# Tuning a minibinder against a mycobacterial HxlR-type protein

The target was an HxlR-type helix-turn-helix domain-containing protein from Mycobacteriaceae, and the starting design was a 92-residue minibinder.

Target sequence: MFVAGRHVRSRPVRDVCALQAVLAIISNKWVPAVFEHLSGATELSYGDLYRRINGASRKMLSATLRNLVRDGLVQRSPRTGPPPQRVYYRLTNLGRSLVDSLDGLHAWADSHVHVIEAARQPRAD

Starting design: DYEREFERLPGRPPGEFDDFDSDQKDWFYEEYAADVPESVLKALAASLDGGDDDELDTEEARALKRLYDRVFREQAQAYRRWRRRQYRLEQQ

Here is the predicted structure of the unmutated complex.
Amino acid sequence: MFVAGRHVRSRPVRDVCALQAVLAIISNKWVPAVFEHLSGATELSYGDLYRRINGASRKMLSATLRNLVRDGLVQRSPRTGPPPQRVYYRLTNLGRSLVDSLDGLHAWADSHVHVIEAARQPRAD
Amino acid sequence: DYEREFERLPGRPPGEFDDFDSDQKDWFYEEYAADVPESVLKALAASLDGGDDDELDTEEARALKRLYDRVFREQAQAYRRWRRRQYRLEQQ
């Protein structure tokens, strides 16, 4: 396909539905905090996560973990040992790959969010 | 004294004490009380600390306490069965 005498390769518009589905998962306020703490550990109990994530109620943390387990990003596993048989959470391989894919976005945000905020100021450039 | 042979087994044994430890309470909250309102959980926690002069004031809070006590007894029994099994395995 040619435009204005130059050869331009036509590409279909990228389907953003998959990206939007993933962004919906990580837009939950508590998901980034869960990912951060599980990235830094092999596994954590529910109580470990609750104590580490400031401000989340038990209900909010439980719902967040259930959704992440449902989506295959976090695994809930019993630990061999004495009763009560405790359960622990860890990133799945899929969850870890998502966290790794988000590292670039995280770095971009750390470097540029203040520029975005400054651009929002009236009379500021 | 084979009771002492188990003192190095992992985890704090329920049933050797009057109550669950902090991590075991978190296990209980996750397994049985994930959707319970925070006010009810706070009432239970205050009751379990033994220093709350107020009784559990609502039927929901009293029902949760009854569940907690039942689960504690069940886990203490389960721990004793698990401990006897570990002792037998060590004798092999």
């Amino acid at each position: 396909m040619f435009v204005a005498g130059r050869h331009v390769r036509s590409r279909p518009v990228r389907d953003v539905c998959a990206l939007q589905a993933v962004l919906a998962i990580i837009s939950n306020k508590w998901v980034p905090a869960v990912f951060e703490h599980l990235s830094g550990a092999t596994e954590l109990s529910y109580g470990d996560l609750y104590r580490r994530i400031n401000g989340a109620s038990r209900k909010m943390l439980s719902a967040t973990l259930r959704n992440l387990v449902r989506d295959g990003l976090v695994q809930r596993s019993p630990r061999t040992g004495p009763p009560p048989q405790r359960v622990y959470y860890r990133l799945t391989n899929l969850g870890r790959s998502l966290v790794d894919s988000l590292d670039g976005l995280h770095a971009w945000a750390d470097s540029h969010v203040h520029v975005i905020e400054a651009a929002r100021q009236p009379r500021a450039d | 004294d084979y009771e002492r042979e188990f003192e190095r087994l992992p985890g704090r044994p329920p049933g050797e004490f009057d109550d669950f430890d902090s991590d075991q309470k978190d296990w209980f909250y996750e397994e049985y009380a994930a959707d319970v309102p925070e006010s009810v959980l706070k009432a239970l926690a205050a009751s379990l600390d033994g220093g709350d002069d107020d009784e559990l004031d609502t039927e929901e809070a009293r029902a949760l306490k009854r569940l907690y006590d039942r689960v504690f007894r069940e886990q203490a029994q389960a721990y004793r069965r698990w401990r006897r099994r570990q002792y037998r395995l060590e004798q092999q």

All structures and binding effects here were computed, and would need confirming by experiment.

The binder laid its second helix across an arginine-rich face of the target. Its Asp21, Asp23, Asp26, Glu30, Glu31 and Asp35 formed salt bridges with a spread of target arginines: Arg51, Arg58, Arg66, Arg76 and Arg86. Alongside, the target's Gly81–Pro82–Pro83–Pro84 loop rested against binder residues including Trp27 and, from helix 4, Gln75, Ala78, Tyr79 and Trp82. Every swap was made in the binder, and each variant was built on, and compared with, the best design so far.

## 1. Glu31→Pro + Ala34→Ser + Ala78→Leu

Glu31 paired with target Arg76, Ala34 grazed target Lys59, Ser62 and Arg66, and Ala78 lay against target Pro83. Modelled with the target, this variant seemed a much weaker binder. It had no reliable placement. Proline removes the charge and may have distorted helix 2, though the other swaps could share the blame.

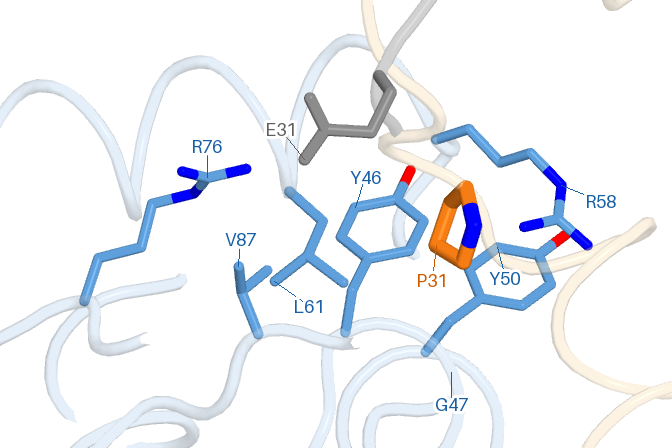
Glu31→Pro laid onto the earlier pose near target Tyr46, Arg58 and Arg76, with the old side chain gray, the new one orange and target residues blue. Throughout, dashed lines are the polar contacts of just the one model drawn; the text goes by what most predictions agree on, which may be fewer bonds.

## 2. Ala34→Asn

Ala34, late in helix 2, only skimmed target Lys59, Ser62 and Arg66. Asparagine probably left the predicted hold looser. It did reach target Arg66, but binder Asp23 also came close to target Asp48, and that repulsion may have offset the gain.

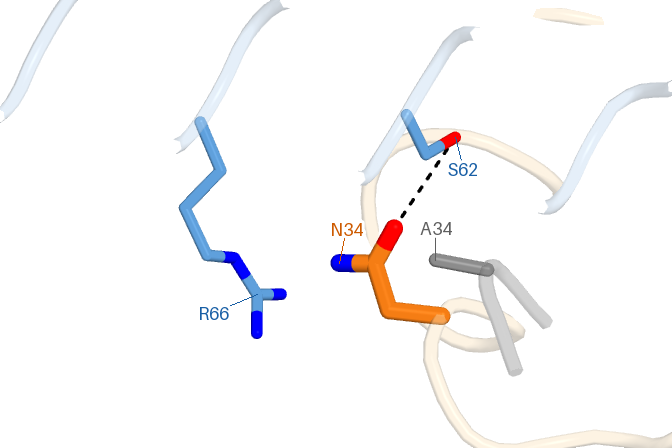
Ala34→Asn beside target Ser62 and Arg66.

## 3. Glu31→Arg + Leu41→Asn + Trp82→Phe

Glu31 bridged to target Arg76, Leu41 in helix 3 leaned on target Arg58, and Trp82 covered target Gly81 through Pro83. The variant was predicted to bind less tightly. The binder shifted, Arg31 faced the like-charged target Arg76, Asn41 merely brushed target Lys59, and Phe82 missed target Pro83. Binder Asp23 also lost target Arg51. Repulsion and poorer coverage of the loop plausibly outweighed some new contacts along helix 2.

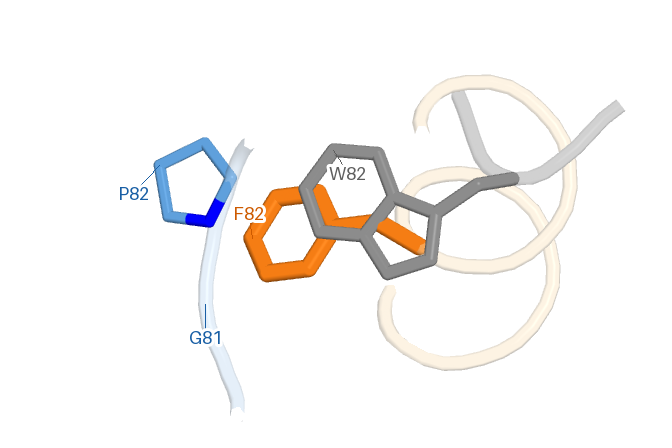
Trp82→Phe by target Gly81 and Pro82, with the old binder laid onto the new pose.

## 4. Asp23→Glu

Early in helix 2, Asp23 bridged target Arg51 and Arg86. Once it became glutamate, the computed interaction was badly undermined. No convincing complex emerged. Since the charge was unchanged, the extra methylene presumably put the carboxylate in the wrong place.

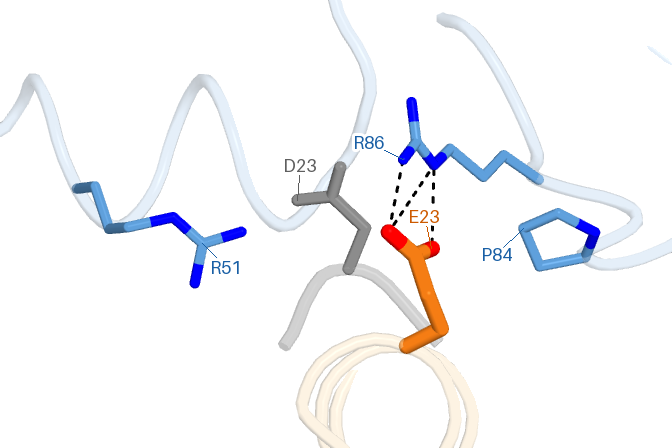
Asp23→Glu with target Arg51, Pro84 and Arg86.

## 5. Glu30→Phe

Glu30, midway along helix 2, nestled against target Tyr46 and Tyr89, hydrogen-bonded to the latter and paired with target Arg76. In the model, the phenylalanine variant looked a far weaker binder. Its position was uncertain, but a bulky, nonpolar ring could hardly replace either polar interaction.

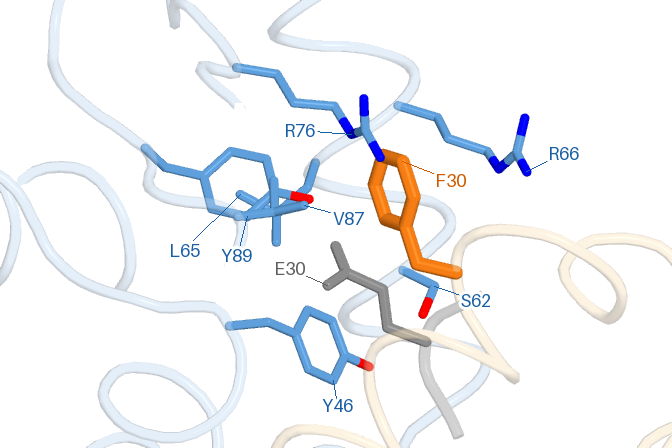
Glu30→Phe among target Tyr46, Arg76, Val87 and Tyr89.

## 6. Trp27→Lys

Trp27 in helix 2 lay against target Pro84. Lysine left the predicted hold much looser, with no well-defined arrangement of the chains. Proline rings sit well on aromatic faces, and the swap likely took that surface away while adding positive charge near the target's arginines.

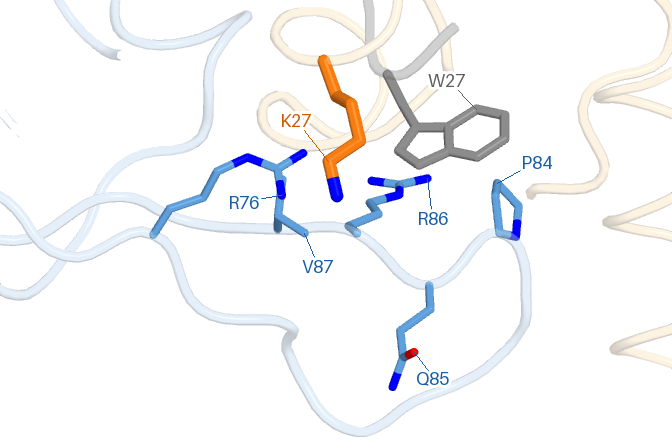
Trp27→Lys laid onto the earlier pose near target Arg76, Pro84 and Arg86.

## 7. Glu30→Lys + Glu38→Arg + Leu41→Val

Glu30 engaged target Tyr46, Arg76 and Tyr89. In helix 3, Glu38 lightly touched target Tyr50, Ser57 and Arg58, and Leu41 rested on that arginine. These swaps were computed to leave binding far less tight, and the binder could not be placed with confidence. Reversing two charges against a basic surface seemed the likeliest cause, although no swap was tested alone.

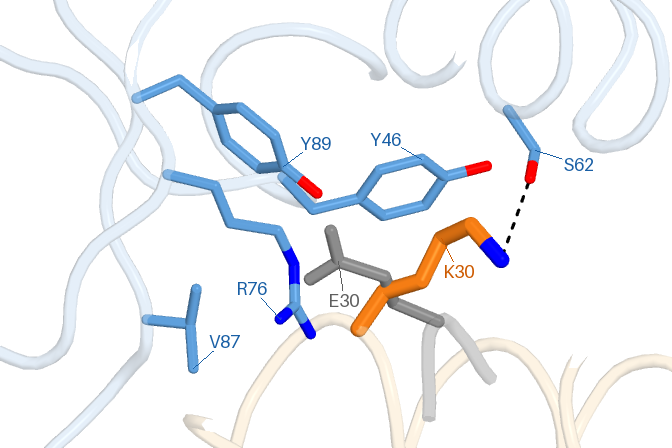
Glu30→Lys with target Tyr46, Arg76 and Tyr89.

## 8. Tyr29→Gln

Tyr29 in helix 2 sat against target Arg58. With glutamine in its place, the modelled interaction was severely weakened. No dependable pose remained, perhaps because a small, flexible amide offers arginine less surface than a ring does.

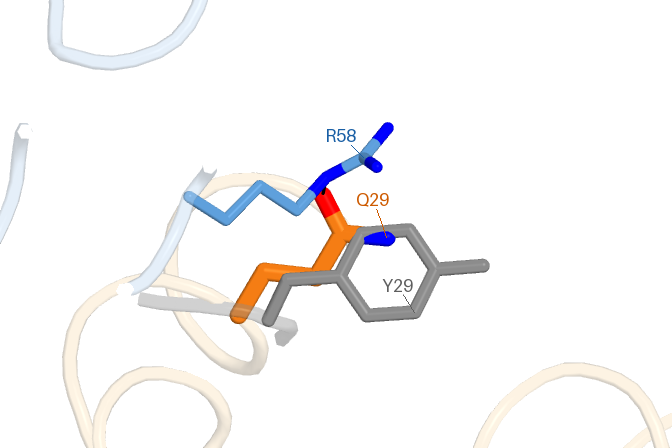
Tyr29→Gln next to target Arg58.

## 9. Asp26→Pro

Asp26 lay over target Gly47 and formed salt bridges with target Arg51 and Arg58. The proline variant appeared a much poorer binder when modelled, and its docking was unresolved. Both the lost charge and strain within helix 2 could have contributed.

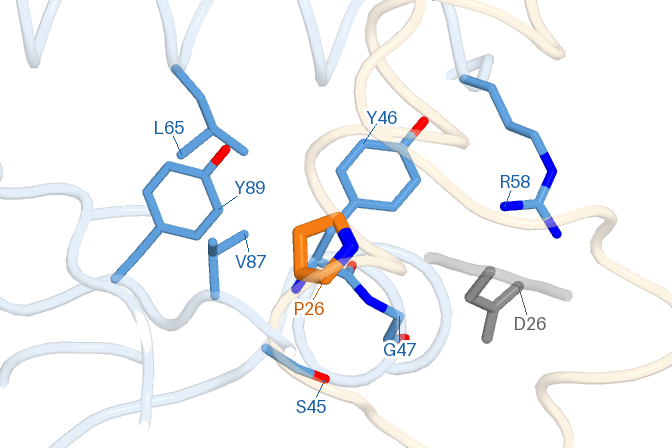
Asp26→Pro laid onto the earlier pose near target Tyr46, Gly47 and Arg58.

## 10. Tyr29→Glu

This swap put an acid where tyrosine had met target Arg58. It left the computed hold far looser. A salt bridge was conceivable, but no credible complex formed, suggesting that charge could not substitute for the ring.

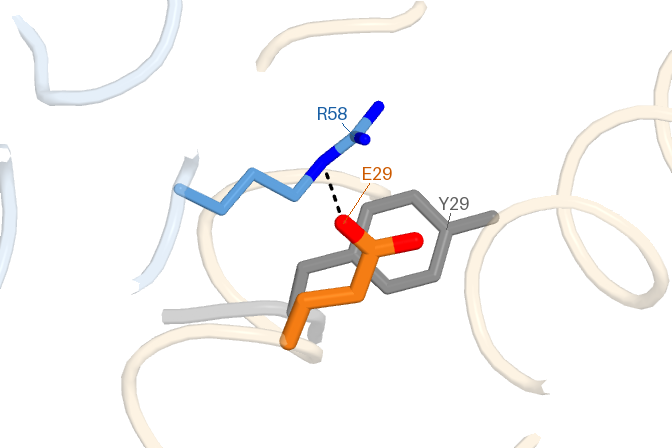
Tyr29→Glu next to target Arg58.

## 11. Ala34→Trp

Ala34 made only glancing contact with target Lys59, Ser62 and Arg66. With tryptophan there, the design was expected to bind much less tightly. The model settled on no clear pose, and the indole was probably too large for a spot where helix 2 ran close to the target.

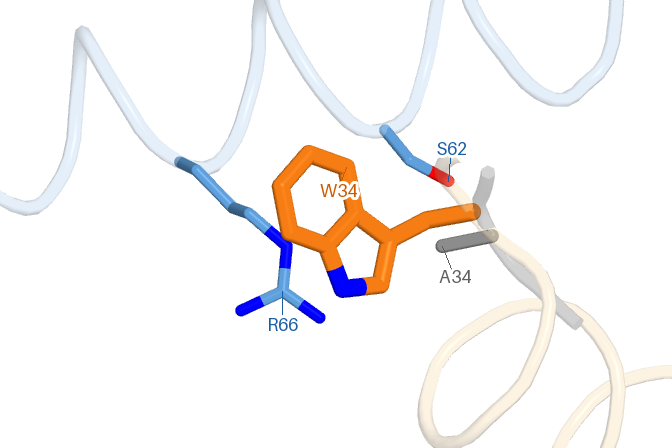
Ala34→Trp beside target Ser62 and Arg66.

## 12. Tyr29→Ile

Here an aliphatic side chain replaced the ring against target Arg58. Once the swap was made, the predicted interaction was greatly undermined, leaving no trustworthy placement. Hydrophobicity alone apparently did not suffice, as branched isoleucine has no flat face to offer a guanidinium group.

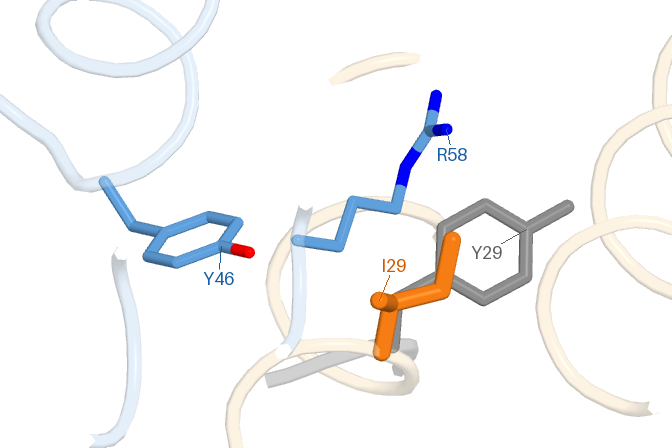
Tyr29→Ile with target Tyr46 and Arg58.

## 13. Asp26→Gln

A longer, neutral amide replaced the aspartate that touched target Gly47, Arg51 and Arg58. The modelled variant seemed a far weaker binder and lacked a definite pose. Glutamine is comfortable in helices, so this result and the proline one together pointed to a need for aspartate's charge, its compactness or both.

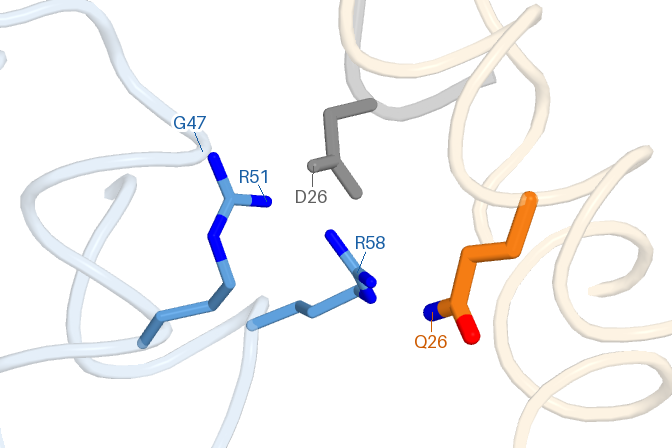
Asp26→Gln laid onto the earlier pose near target Gly47, Arg51 and Arg58.

## 14. Tyr29→Lys + Glu31→Met + Ala78→Ile

The original residues contacted target Arg58, Arg76 and Pro83, respectively. The swaps left the predicted grip much looser, and the new contacts could not be established. A cation replacing the ring, a lost salt bridge and crowding at the proline loop were all plausible causes.

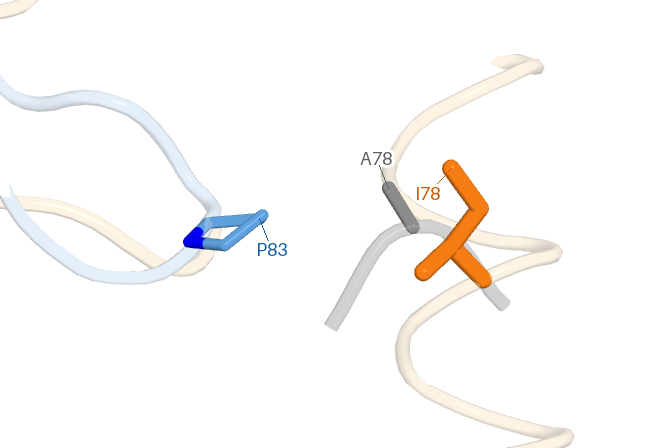
Ala78→Ile laid onto the earlier pose by target Pro83.

## 15. Asp23→Tyr + Trp27→Met + Glu31→Asp

Along one face of helix 2, Asp23 paired with target Arg51 and Arg86, Trp27 met target Pro84, and Glu31 reached target Arg76. The variant was predicted to bind far less tightly, with no secure orientation. Removing one acid, shortening another and losing the indole probably disturbed too much of that face.

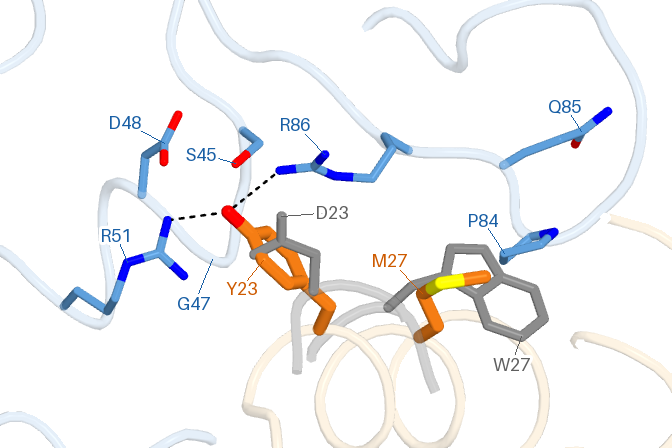
Asp23→Tyr + Trp27→Met near target Arg51, Pro84 and Arg86.

## 16. Tyr29→His

A smaller, more polar ring replaced the tyrosine on target Arg58. With this swap made, the computed interaction was weakened. His29 still lay against that arginine, however, and the penalty was milder than with the non-aromatic replacements, hinting that a ring helped preserve the pose. The starting design remained the best design so far.

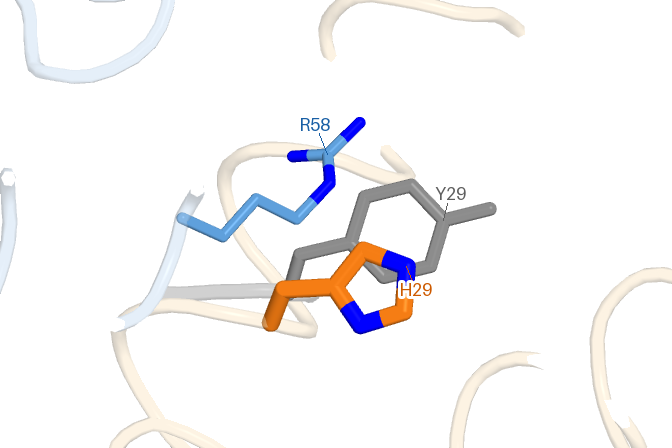
Tyr29→His next to target Arg58.

## 17. Tyr29→Phe

This swap removed only the hydroxyl from the ring against target Arg58. Modelled in the complex, the variant seemed a stronger binder, and it became the best design so far.

Phe29 kept target Arg58, added target Tyr46 and made a backbone hydrogen bond to target Ser62. Binder Phe20, Glu30 and Ala33 gained contacts with target Pro84, Val87 and Arg58, respectively, although binder Asp26 lost its bridge to target Arg58. A full-sized, nonpolar ring likely let the helix seat more snugly, which would fit the poorer showing of every other residue tried here.

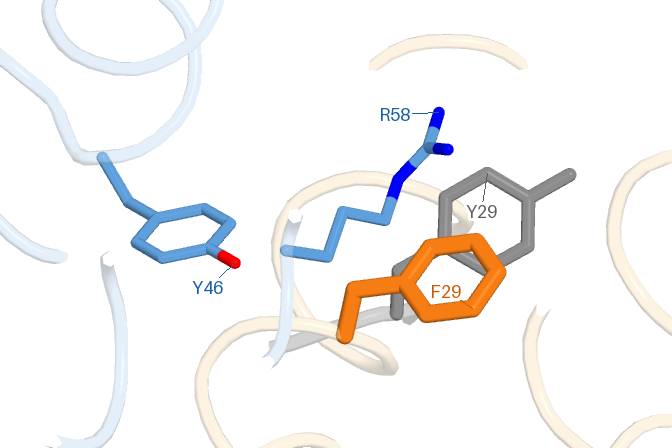
Tyr29→Phe with target Tyr46 and Arg58.

## 18. Val36→Ile + Lys42→Glu + Asp69→Leu

In the Phe29 design, Val36 in the loop after helix 2 made a backbone hydrogen bond to target Lys59. Lys42 in helix 3 and Asp69 in helix 4 had no persistent contact with the target. The swaps left the predicted hold tighter, and all three were carried forward.

Ile36 kept the same hydrogen bond and the other two stayed out of the interface, so the contacts did not explain the gain. A change in the binder's own packing or long-range electrostatics was possible.

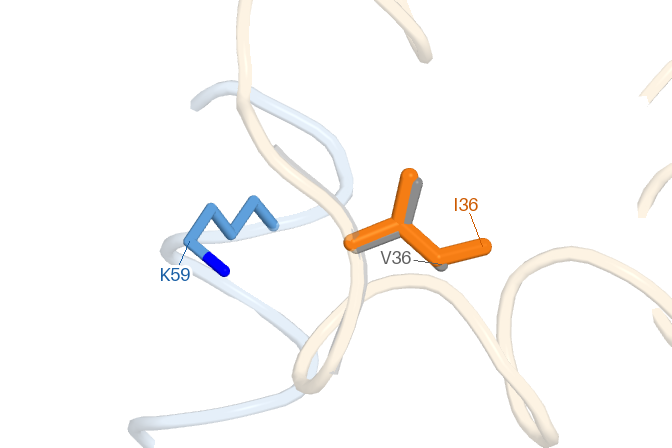
Val36→Ile beside target Lys59.

## 19. Phe20→Leu + Ile36→Arg + Ala45→Gln

Phe20 in helix 2 rested on target Pro84, Ile36 had its backbone bond to target Lys59, and Ala45 in helix 3 grazed target Arg58. This variant was expected to bind much less tightly and was not kept. Leu20 and Arg36 made no lasting target contact, Gln45 stayed marginal, and binder Phe29 lost target Tyr46. Loosening at both ends of helix 2 may have unseated it, but no single swap could be blamed.

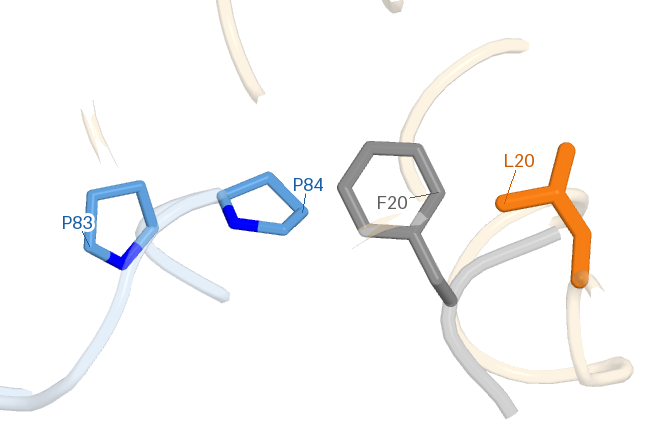
Phe20→Leu near target Pro83 and Pro84.

## The final design and what the target wants

The best design overall was variant 18, carrying Tyr29→Phe + Val36→Ile + Lys42→Glu + Asp69→Leu. It was predicted to bind far better than the starting design, with a confidently modelled interface.

Final design: DYEREFERLPGRPPGEFDDFDSDQKDWFFEEYAADIPESVLEALAASLDGGDDDELDTEEARALKRLYLRVFREQAQAYRRWRRRQYRLEQQ

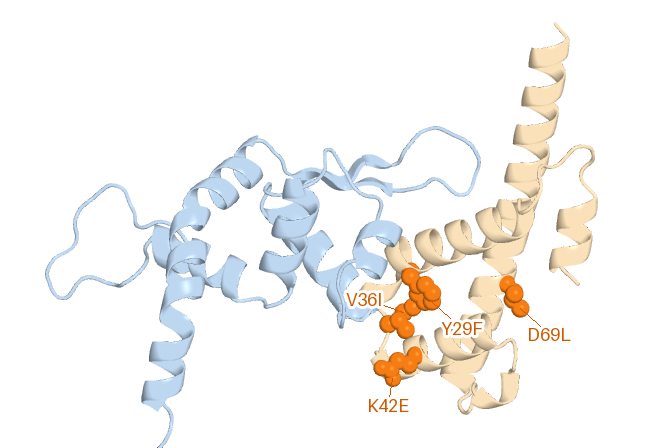
The final complex, with the target pale blue, the binder pale orange and the side chains that differ from the start as orange spheres.

The predictions favored an acidic helix precisely matched to the target's arginines. That meant short aspartates at binder positions 23 and 26, finally paired with target Arg86 and Arg51, and a glutamate at 30 to meet target Tyr46, Arg76 and Tyr89. Binder Glu31 and Asp35 added bridges to target Arg76 and Arg66, though neither was tested alone.

They also favored aromatic surfaces: phenylalanine at binder position 29 against target Tyr46 and Arg58, and tryptophan at 27 against target Pro84. Binder Phe20, Tyr79 and Trp82 helped cover the proline loop. At position 34, close to target Lys59, Ser62 and Ala63, a small alanine fared best.

The models argued against bulk at binder position 34, non-aromatic or more polar side chains at 29, and lengthening or removing the central acids. Less directly, they discouraged proline within helix 2 and new positive charge facing this basic surface.